Side-chain changes in a nanobody against an archaeal lipoate–protein ligase

A phenylalanine on a helix of the target, an archaeal lipoate–protein ligase, is the landmark of this site, where hydrophobic side chains lie among charged ones. The binder is a 121-residue nanobody. All structures and binding effects described here are model predictions, and experiments might show something different.

Target sequence: MIGMASKKVLNGKLVTVLIDYHDMIRKIRISGDFFIHPEESINEIEEFLVGLDVRLEKEVIEYKLRNFIRMRDIKLIGFDEEDLTNVIKEAVK

Starting nanobody: EVQLVESGGGTVQPGGSLRLSCEVSGTISRIYMMGWDRQAPGKQRELVATINILGIPFYADSVKGRFAISRDKDKNTVYLEMNNLKPEDTAVYYCDVIHDLRGGRYAELSWGQGTQVTVSS

Predicted structure:
């Protein structure tokens, strides 16, 4: 299945996800006019999310994203882990 | 009910090696992701390694090249091989697991009770 969603974050940036999934994420692309540092870290986040079940509670996804982002010392500018999680859950509805 | 039991901790000298294990037991239908966190005295708990359902590992920079995470799907067990240990690695190590509850209706995050790793001369 293919899901897509976008959100303009309040006082932030546009975040778009395109998700190929079954019961789990097979592939995800995250795009928008936000900044991420290091820039290549977006690929790490996309790879990390592969295999997560789309029915996970959003709080679990958000917690794992936050811990991963902290572990990899990634900086998100114009959105945060909660914003990304919300767009993911919207895309797989 | 789900239980996570860590083992393999202990005391080693700098440069030493340890292998941690975490066995997941109970009524589980599926495991999605497993990881290792650590907490040193007076510090916040931090994720140091995680492995997704496809077997792709991710590491904190402080342990990259020294630690290796792996899982055995048949035994619902995750391992952390720790090599070239340093005093800074001294902490309680906890496994974390994302698993099914209630026949795959949704998933939960569970934590183990921890195993102590001490690196000192």

Numbering runs sequentially along each chain and follows no antibody scheme. All changes are made in the binder, and target residues are labelled as such. Each mutant is built on, and compared with, the best design so far.

1. R30K/Y106H alters a CDR1 arginine that forms a salt bridge with target D23 and lies against target M24, along with a CDR3 tyrosine that grazes target E57. The predicted effect is neutral, and the starting design stays. K30 loses the bridge and only brushes target M24, while H106 hydrogen-bonds to target E57, so loss and gain may offset each other.

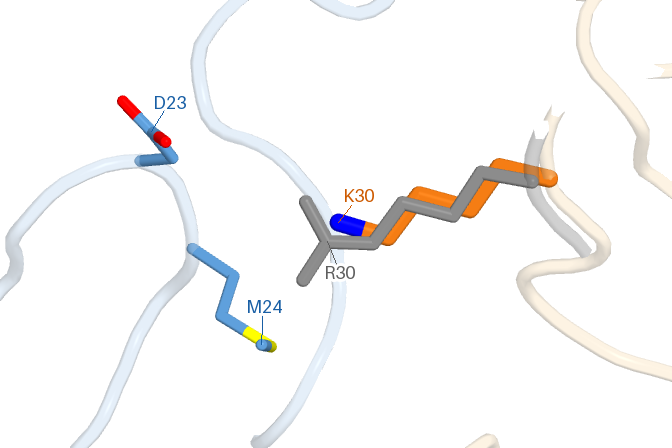
R30K near target D23 and M24, with the old side chain gray, the new one orange and target residues blue. The close-ups each come from a single predicted structure, whose polar contacts are dashed; the description keeps to bonds found in a majority of the models.

2. In Y32H/F58W/L109D, the old CDR1 tyrosine rests on and hydrogen-bonds to target D53, the CDR2 phenylalanine contacts target E47, F48 and F68, and the CDR3 leucine meets target Y63. The mutant ranks far worse and is dropped. No reliable pose emerges. A shorter ring at 32, a bulkier one at 58 or a charge against an aromatic face could each be responsible.

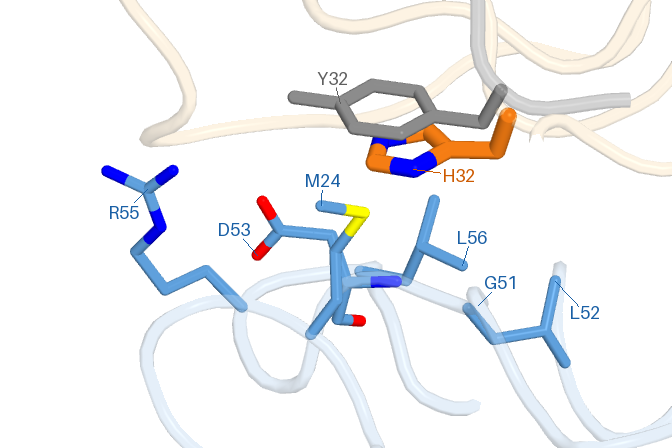
Y32H, overlaid on the earlier pose, near target M24, D53 and R55.

3. Y59S/G104M/R105S replaces a CDR2 tyrosine with a backbone hydrogen bond to target R72, a CDR3 glycine with no lasting contact, and an arginine that skims target R55. Predicted binding is essentially unchanged, and the changes are not kept. S59 retains the bond, which needs no particular side chain. M104 finds no steady partner, and S105 makes a backbone hydrogen bond to target R55.

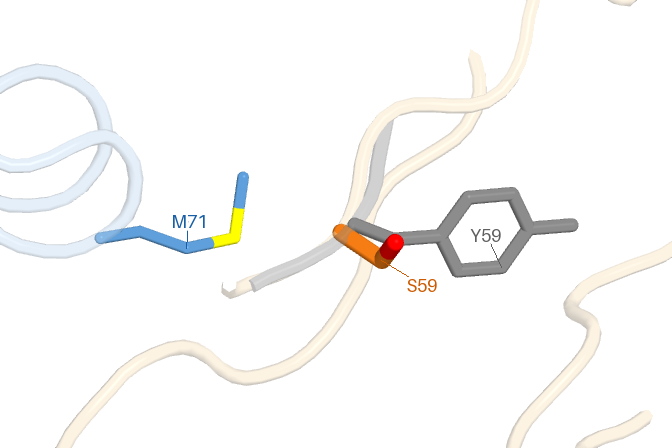
Y59S beside target M71.

4. I53G/I56P/L109N affects two CDR2 isoleucines, the first against target M24 and G51 and the second against target E47, plus the leucine on target Y63. The set is predicted to destabilize the complex severely and is discarded. Its placement on the target is uncertain. Glycine and asparagine give up hydrophobic surface and proline may distort the loop, but their effects cannot be separated.

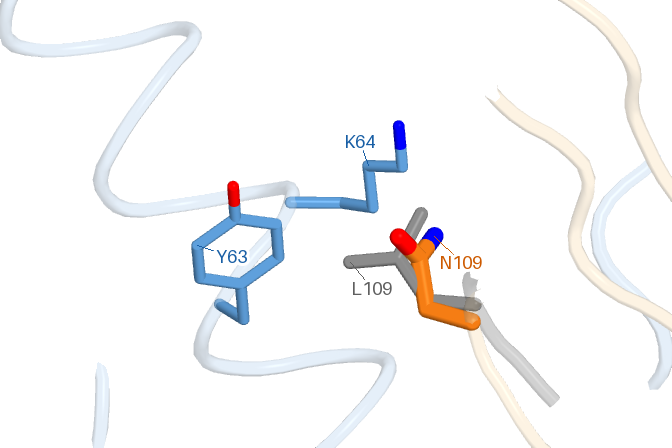
L109N near target Y63 and K64.

5. Y32L/Y106L removes the tyrosine bonded to target D53 and the one at the fringe of target E57. The predicted effect is strongly negative, so the starting design remains. The model finds no convincing arrangement. Leucine offers neither a flat ring nor a hydrogen-bonding group, which plausibly matters more at the closely engaged position 32.

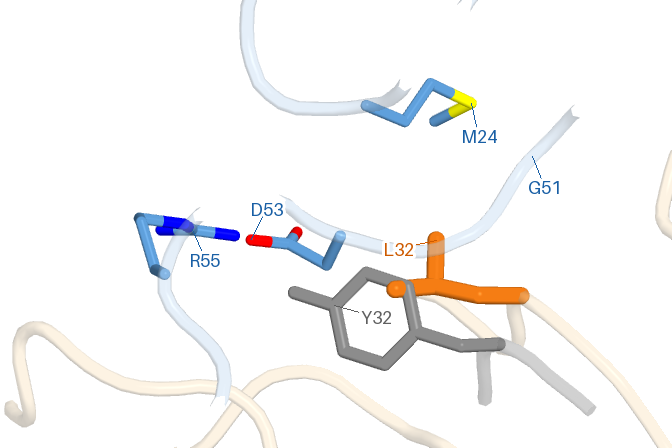
Y32L near target M24, G51, D53 and R55.

6. M33L/N52W/I98Y changes a CDR1 methionine on target F48 and L52, a CDR2 asparagine lightly touching target E47, F48 and V50, and a CDR3 isoleucine on target V60 and K64. This mutant is predicted to bind much more weakly and is set aside. It has no dependable pose, perhaps because two large rings enter spaces that held smaller side chains.

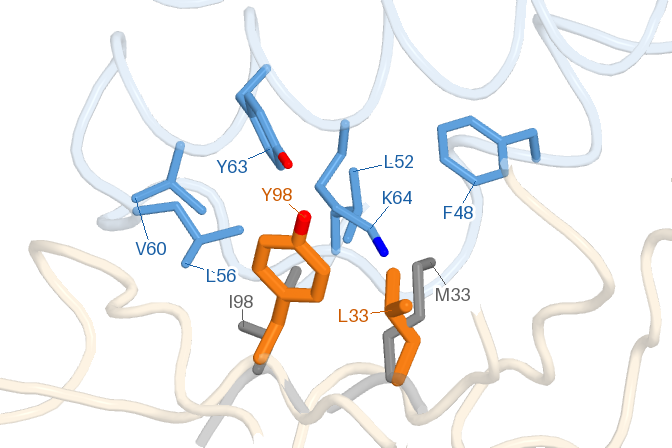
I98Y and M33L, overlaid on the earlier pose, near target F48, L52, V60 and K64.

7. R30M/A107L replaces the arginine paired with target D23 and a CDR3 alanine against target L56. It ranks far below the starting design and is not pursued. With no trustworthy pose, the cause is open: methionine removes the charge facing the aspartate, and leucine may be too large for the alanine's place.

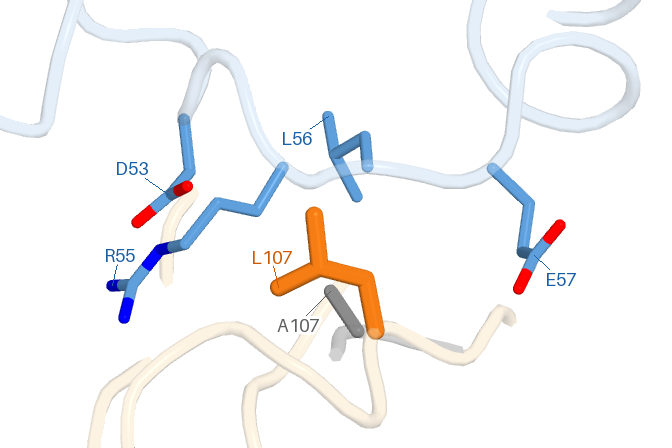
A107L, overlaid on the earlier pose, near target D53, R55 and L56.

8. M33L/L54F alters the methionine on target F48 and L52 and a CDR2 leucine on target V50. The pair is predicted to stabilize the complex, and the mutant becomes the best design so far. Both new residues keep the same partners. Elsewhere, Y32 gains a hydrogen bond and D100 a salt bridge to target R55, although D100 also nears the like-charged target D53 and I56 leaves target E47. A better hydrophobic fit may let the loops settle differently. The result also suggests that M33L alone does not account for mutant 6.

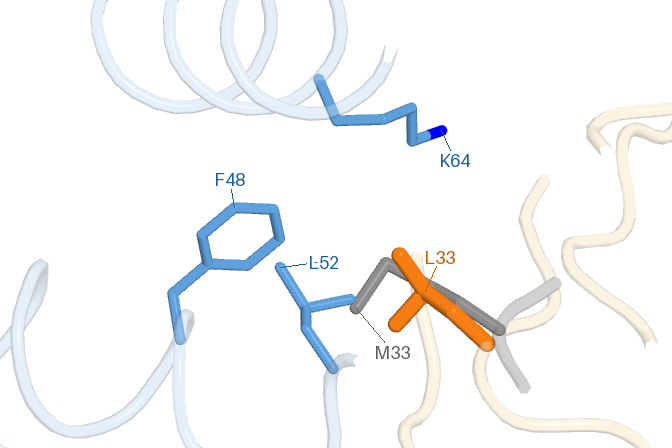
M33L near target F48, L52 and K64.

9. Y32P/F54S takes away the tyrosine that now bonds to target D53 and R55 and the phenylalanine on target V50. The predicted effect is negative, and mutant 8 stands. P32 only brushes target G51, and S54 has no stable contact. The salt bridge from D100 to target R55 disappears, though I56 returns to target E47. Losing both rings and these polar links probably explains the decline.

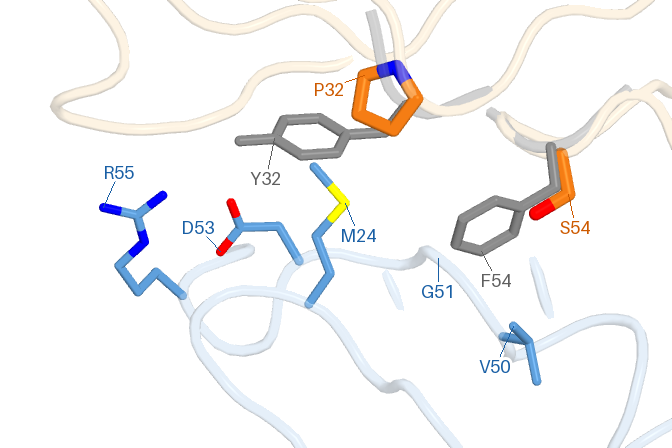
Y32P and F54S near target V50, G51, D53 and R55.

10. G104S/Y106F involves two CDR3 residues that each just reach target R55. The mutant is predicted to bind far more weakly and is dropped. S104 makes no lasting contact, and F106 grazes target E57. These small contact differences do not explain so large an effect.

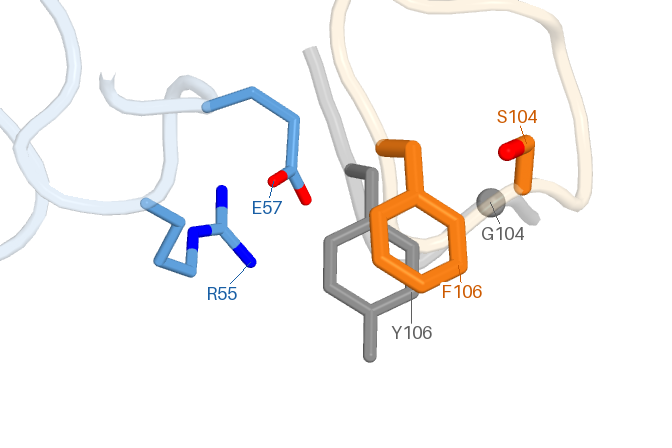
Y106F and G104S near target R55 and E57.

11. R30E/I98V changes the arginine bridging to target D23 and the isoleucine now against target L56 and K64. A large destabilization is predicted, leaving mutant 8 in place. The pose cannot be assigned with confidence. Glutamate would be expected to repel the aspartate, and the shorter valine may leave a gap.

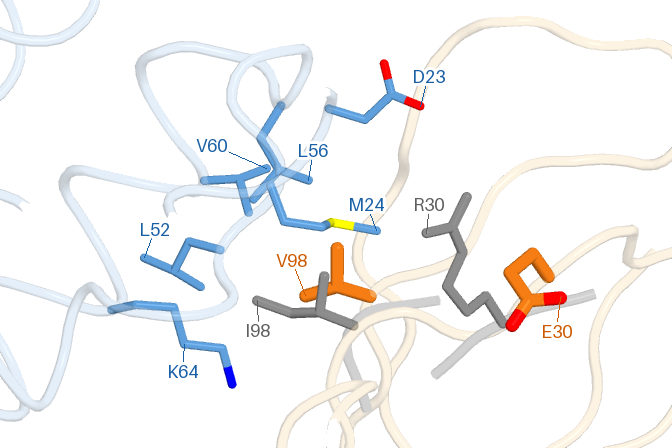
I98V and R30E near target D23, L56 and K64.

12. Y32F/R105D/A107T alters the tyrosine bonded to target D53 and R55, an arginine with a backbone hydrogen bond to target R55, and the alanine on target D53 and L56. The mutant ranks better, and all three changes are carried forward. F32 loses the hydrogen bonds but lies against target M24 and D53. T107 keeps the alanine's partners, while D105 only skims target R55. Retaining a ring, filling slightly more space and removing a positive charge near the target arginine may each help.

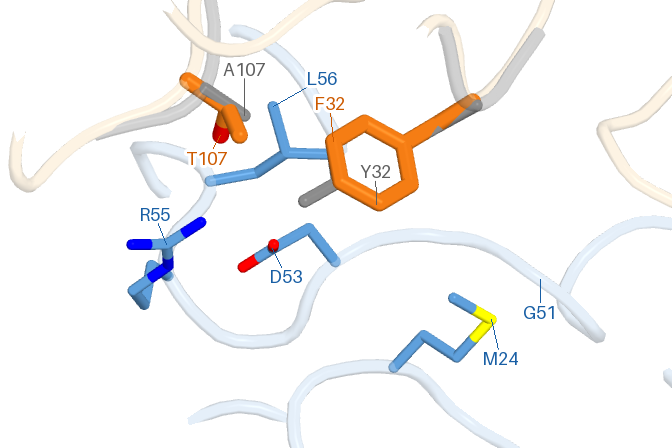
Y32F and A107T near target M24, D53, R55 and L56.

13. F58T/D96S replaces the ring on target E47, F48 and F68 and the CDR3 aspartate that forms a salt bridge with target K64. The predicted effect is sharply negative, and mutant 12 is retained. No credible pose is found, plausibly because an aromatic cluster and a charge pair are disrupted together.

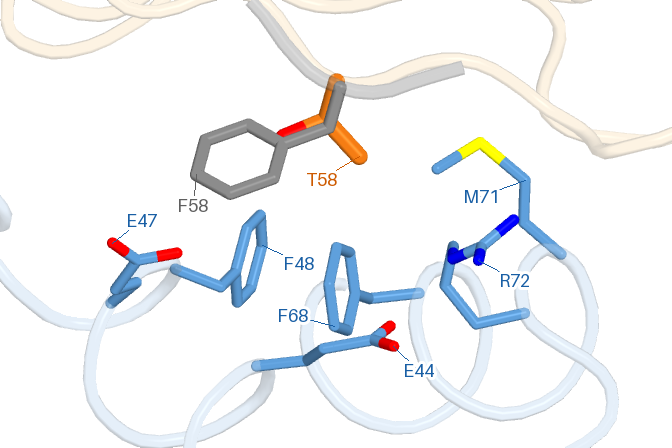
F58T, overlaid on the earlier pose, near target E47, F48 and F68.

14. F32Y/P57I restores the hydroxyl to the ring on target M24 and D53 and replaces a CDR2 proline that has no steady contact. This mutant is predicted to bind more tightly and becomes the best design so far. Y32 keeps the packing and regains its hydrogen bond to target D53. I57 has no steady contact either, but N52 now bonds to the backbone of target V50, I56 meets target E47 and F58 reaches target E44. R30 also no longer lies close to target R55. Removing the proline may let CDR2 seat better, though the hydroxyl could equally contribute.

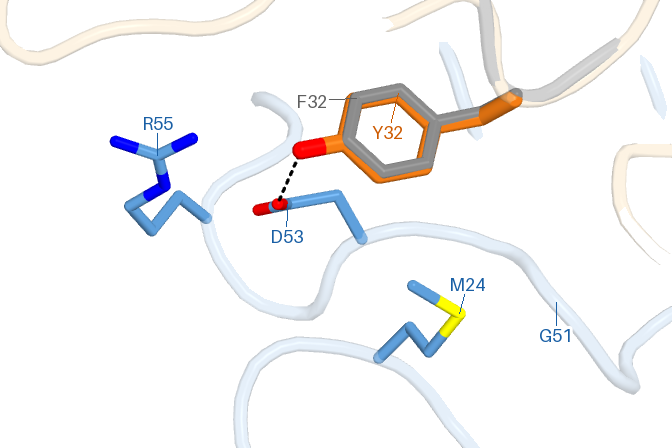
F32Y near target M24, G51, D53 and R55.

15. F54S/L109N exchanges the ring now spanning target M24, V50 and G51 and the leucine on target Y63. It ranks much worse than mutant 14 and is discarded. S54 hardly reaches target V50, and N109 trades its packing for a hydrogen bond to target K64. That bond seems a poor substitute for the lost hydrophobic contacts.

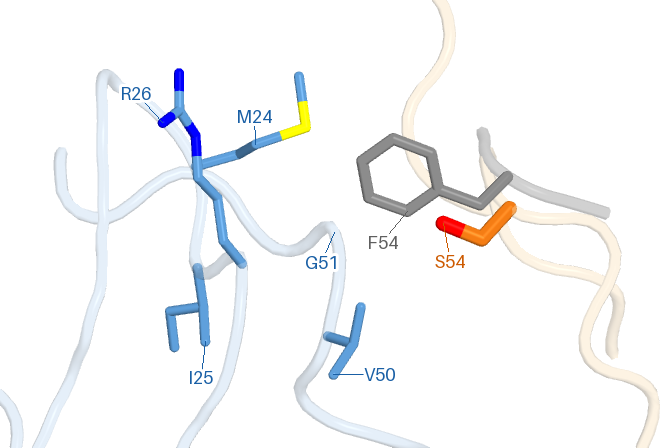
F54S near target M24, V50 and G51.

16. R30S/F54Y alters the arginine paired with target D23 and the same CDR2 ring. Much weaker binding is predicted, so neither change is kept. S30 has no steady partner, and Y54 holds target V50 and G51 but loses target M24. Y32 stops packing against target D53, which gains a hydrogen bond from T107. The lost charge pair is a likely cause, although the added hydroxyl may also fit poorly.

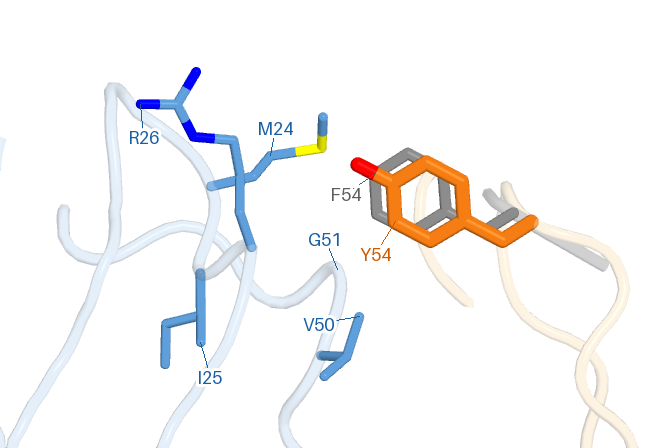
F54Y near target M24, V50 and G51.

17. N52E/D105Y/T107I changes the asparagine bonded to the backbone of target V50, the aspartate at the edge of target R55, and the threonine on target D53 and L56. The combination is predicted to destabilize the complex greatly and is dropped. Its pose is unresolved. Glutamate cannot donate the asparagine's hydrogen bond and would lie near target E47, while the larger CDR3 residues may crowd the surface.

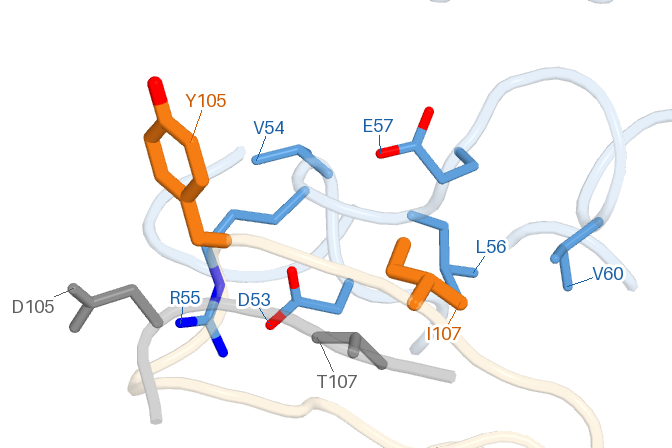
T107I and D105Y, overlaid on the earlier pose, near target D53, R55 and L56.

18. D96Y/I98M replaces the aspartate bridging to target K64 and the isoleucine on target L56 and K64. The mutant ranks far worse and is not kept. The nanobody adopts a different pose, with Y96 brushing target M24 and M98 against target V50. Losing the contacts around the target lysine may remove an anchor for the original orientation.

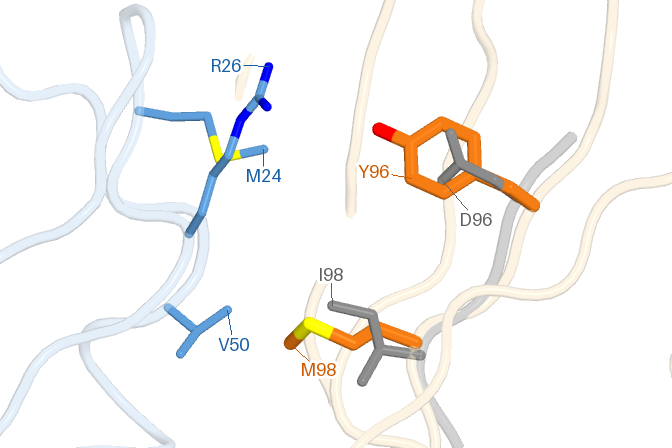
I98M and D96Y near target M24, R26 and V50, with the old binder overlaid on the new pose.

Mutant 14 is the best design overall. It carries M33L/L54F/P57I/R105D/A107T, with position 32 back to tyrosine. It ranks far better than the starting design, and its interface is predicted with confidence.

Final nanobody: EVQLVESGGGTVQPGGSLRLSCEVSGTISRIYLMGWDRQAPGKQRELVATINIFGIIFYADSVKGRFAISRDKDKNTVYLEMNNLKPEDTAVYYCDVIHDLRGGDYTELSWGQGTQVTVSS

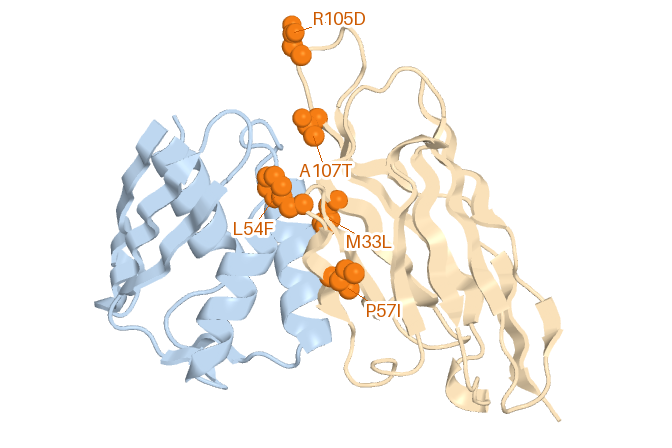
The final complex, with the target pale blue, the binder pale orange and side chains that differ from the start as orange spheres.

The predictions favor a binder that covers the target's hydrophobic patches with closely fitting side chains, although every mutant combines changes and single-position preferences remain inferences. L33 and F58 cover target F48 and its neighbors, I53 and F54 the patch around target M24 and V50, I98 target L56, and L109 and W111 target Y63. Position 32 suits a six-membered aromatic ring, with tyrosine adding a hydrogen bond to target D53. A small residue such as threonine fits at 107, and asparagine at 52 supplies a bond to the target backbone.

Around this core, the predictions favor a positive side chain at 30 facing target D23 and an aspartate at 96 facing target K64. Framework D61 pairs with target R72, while position 59 bonds through its backbone and tolerates serine. The changes to avoid, judging by the lower-ranked mutants, are polar replacements at 54, 58 or 109, loss of the charge at 30 or 96, and added bulk at 52, 98 or 107.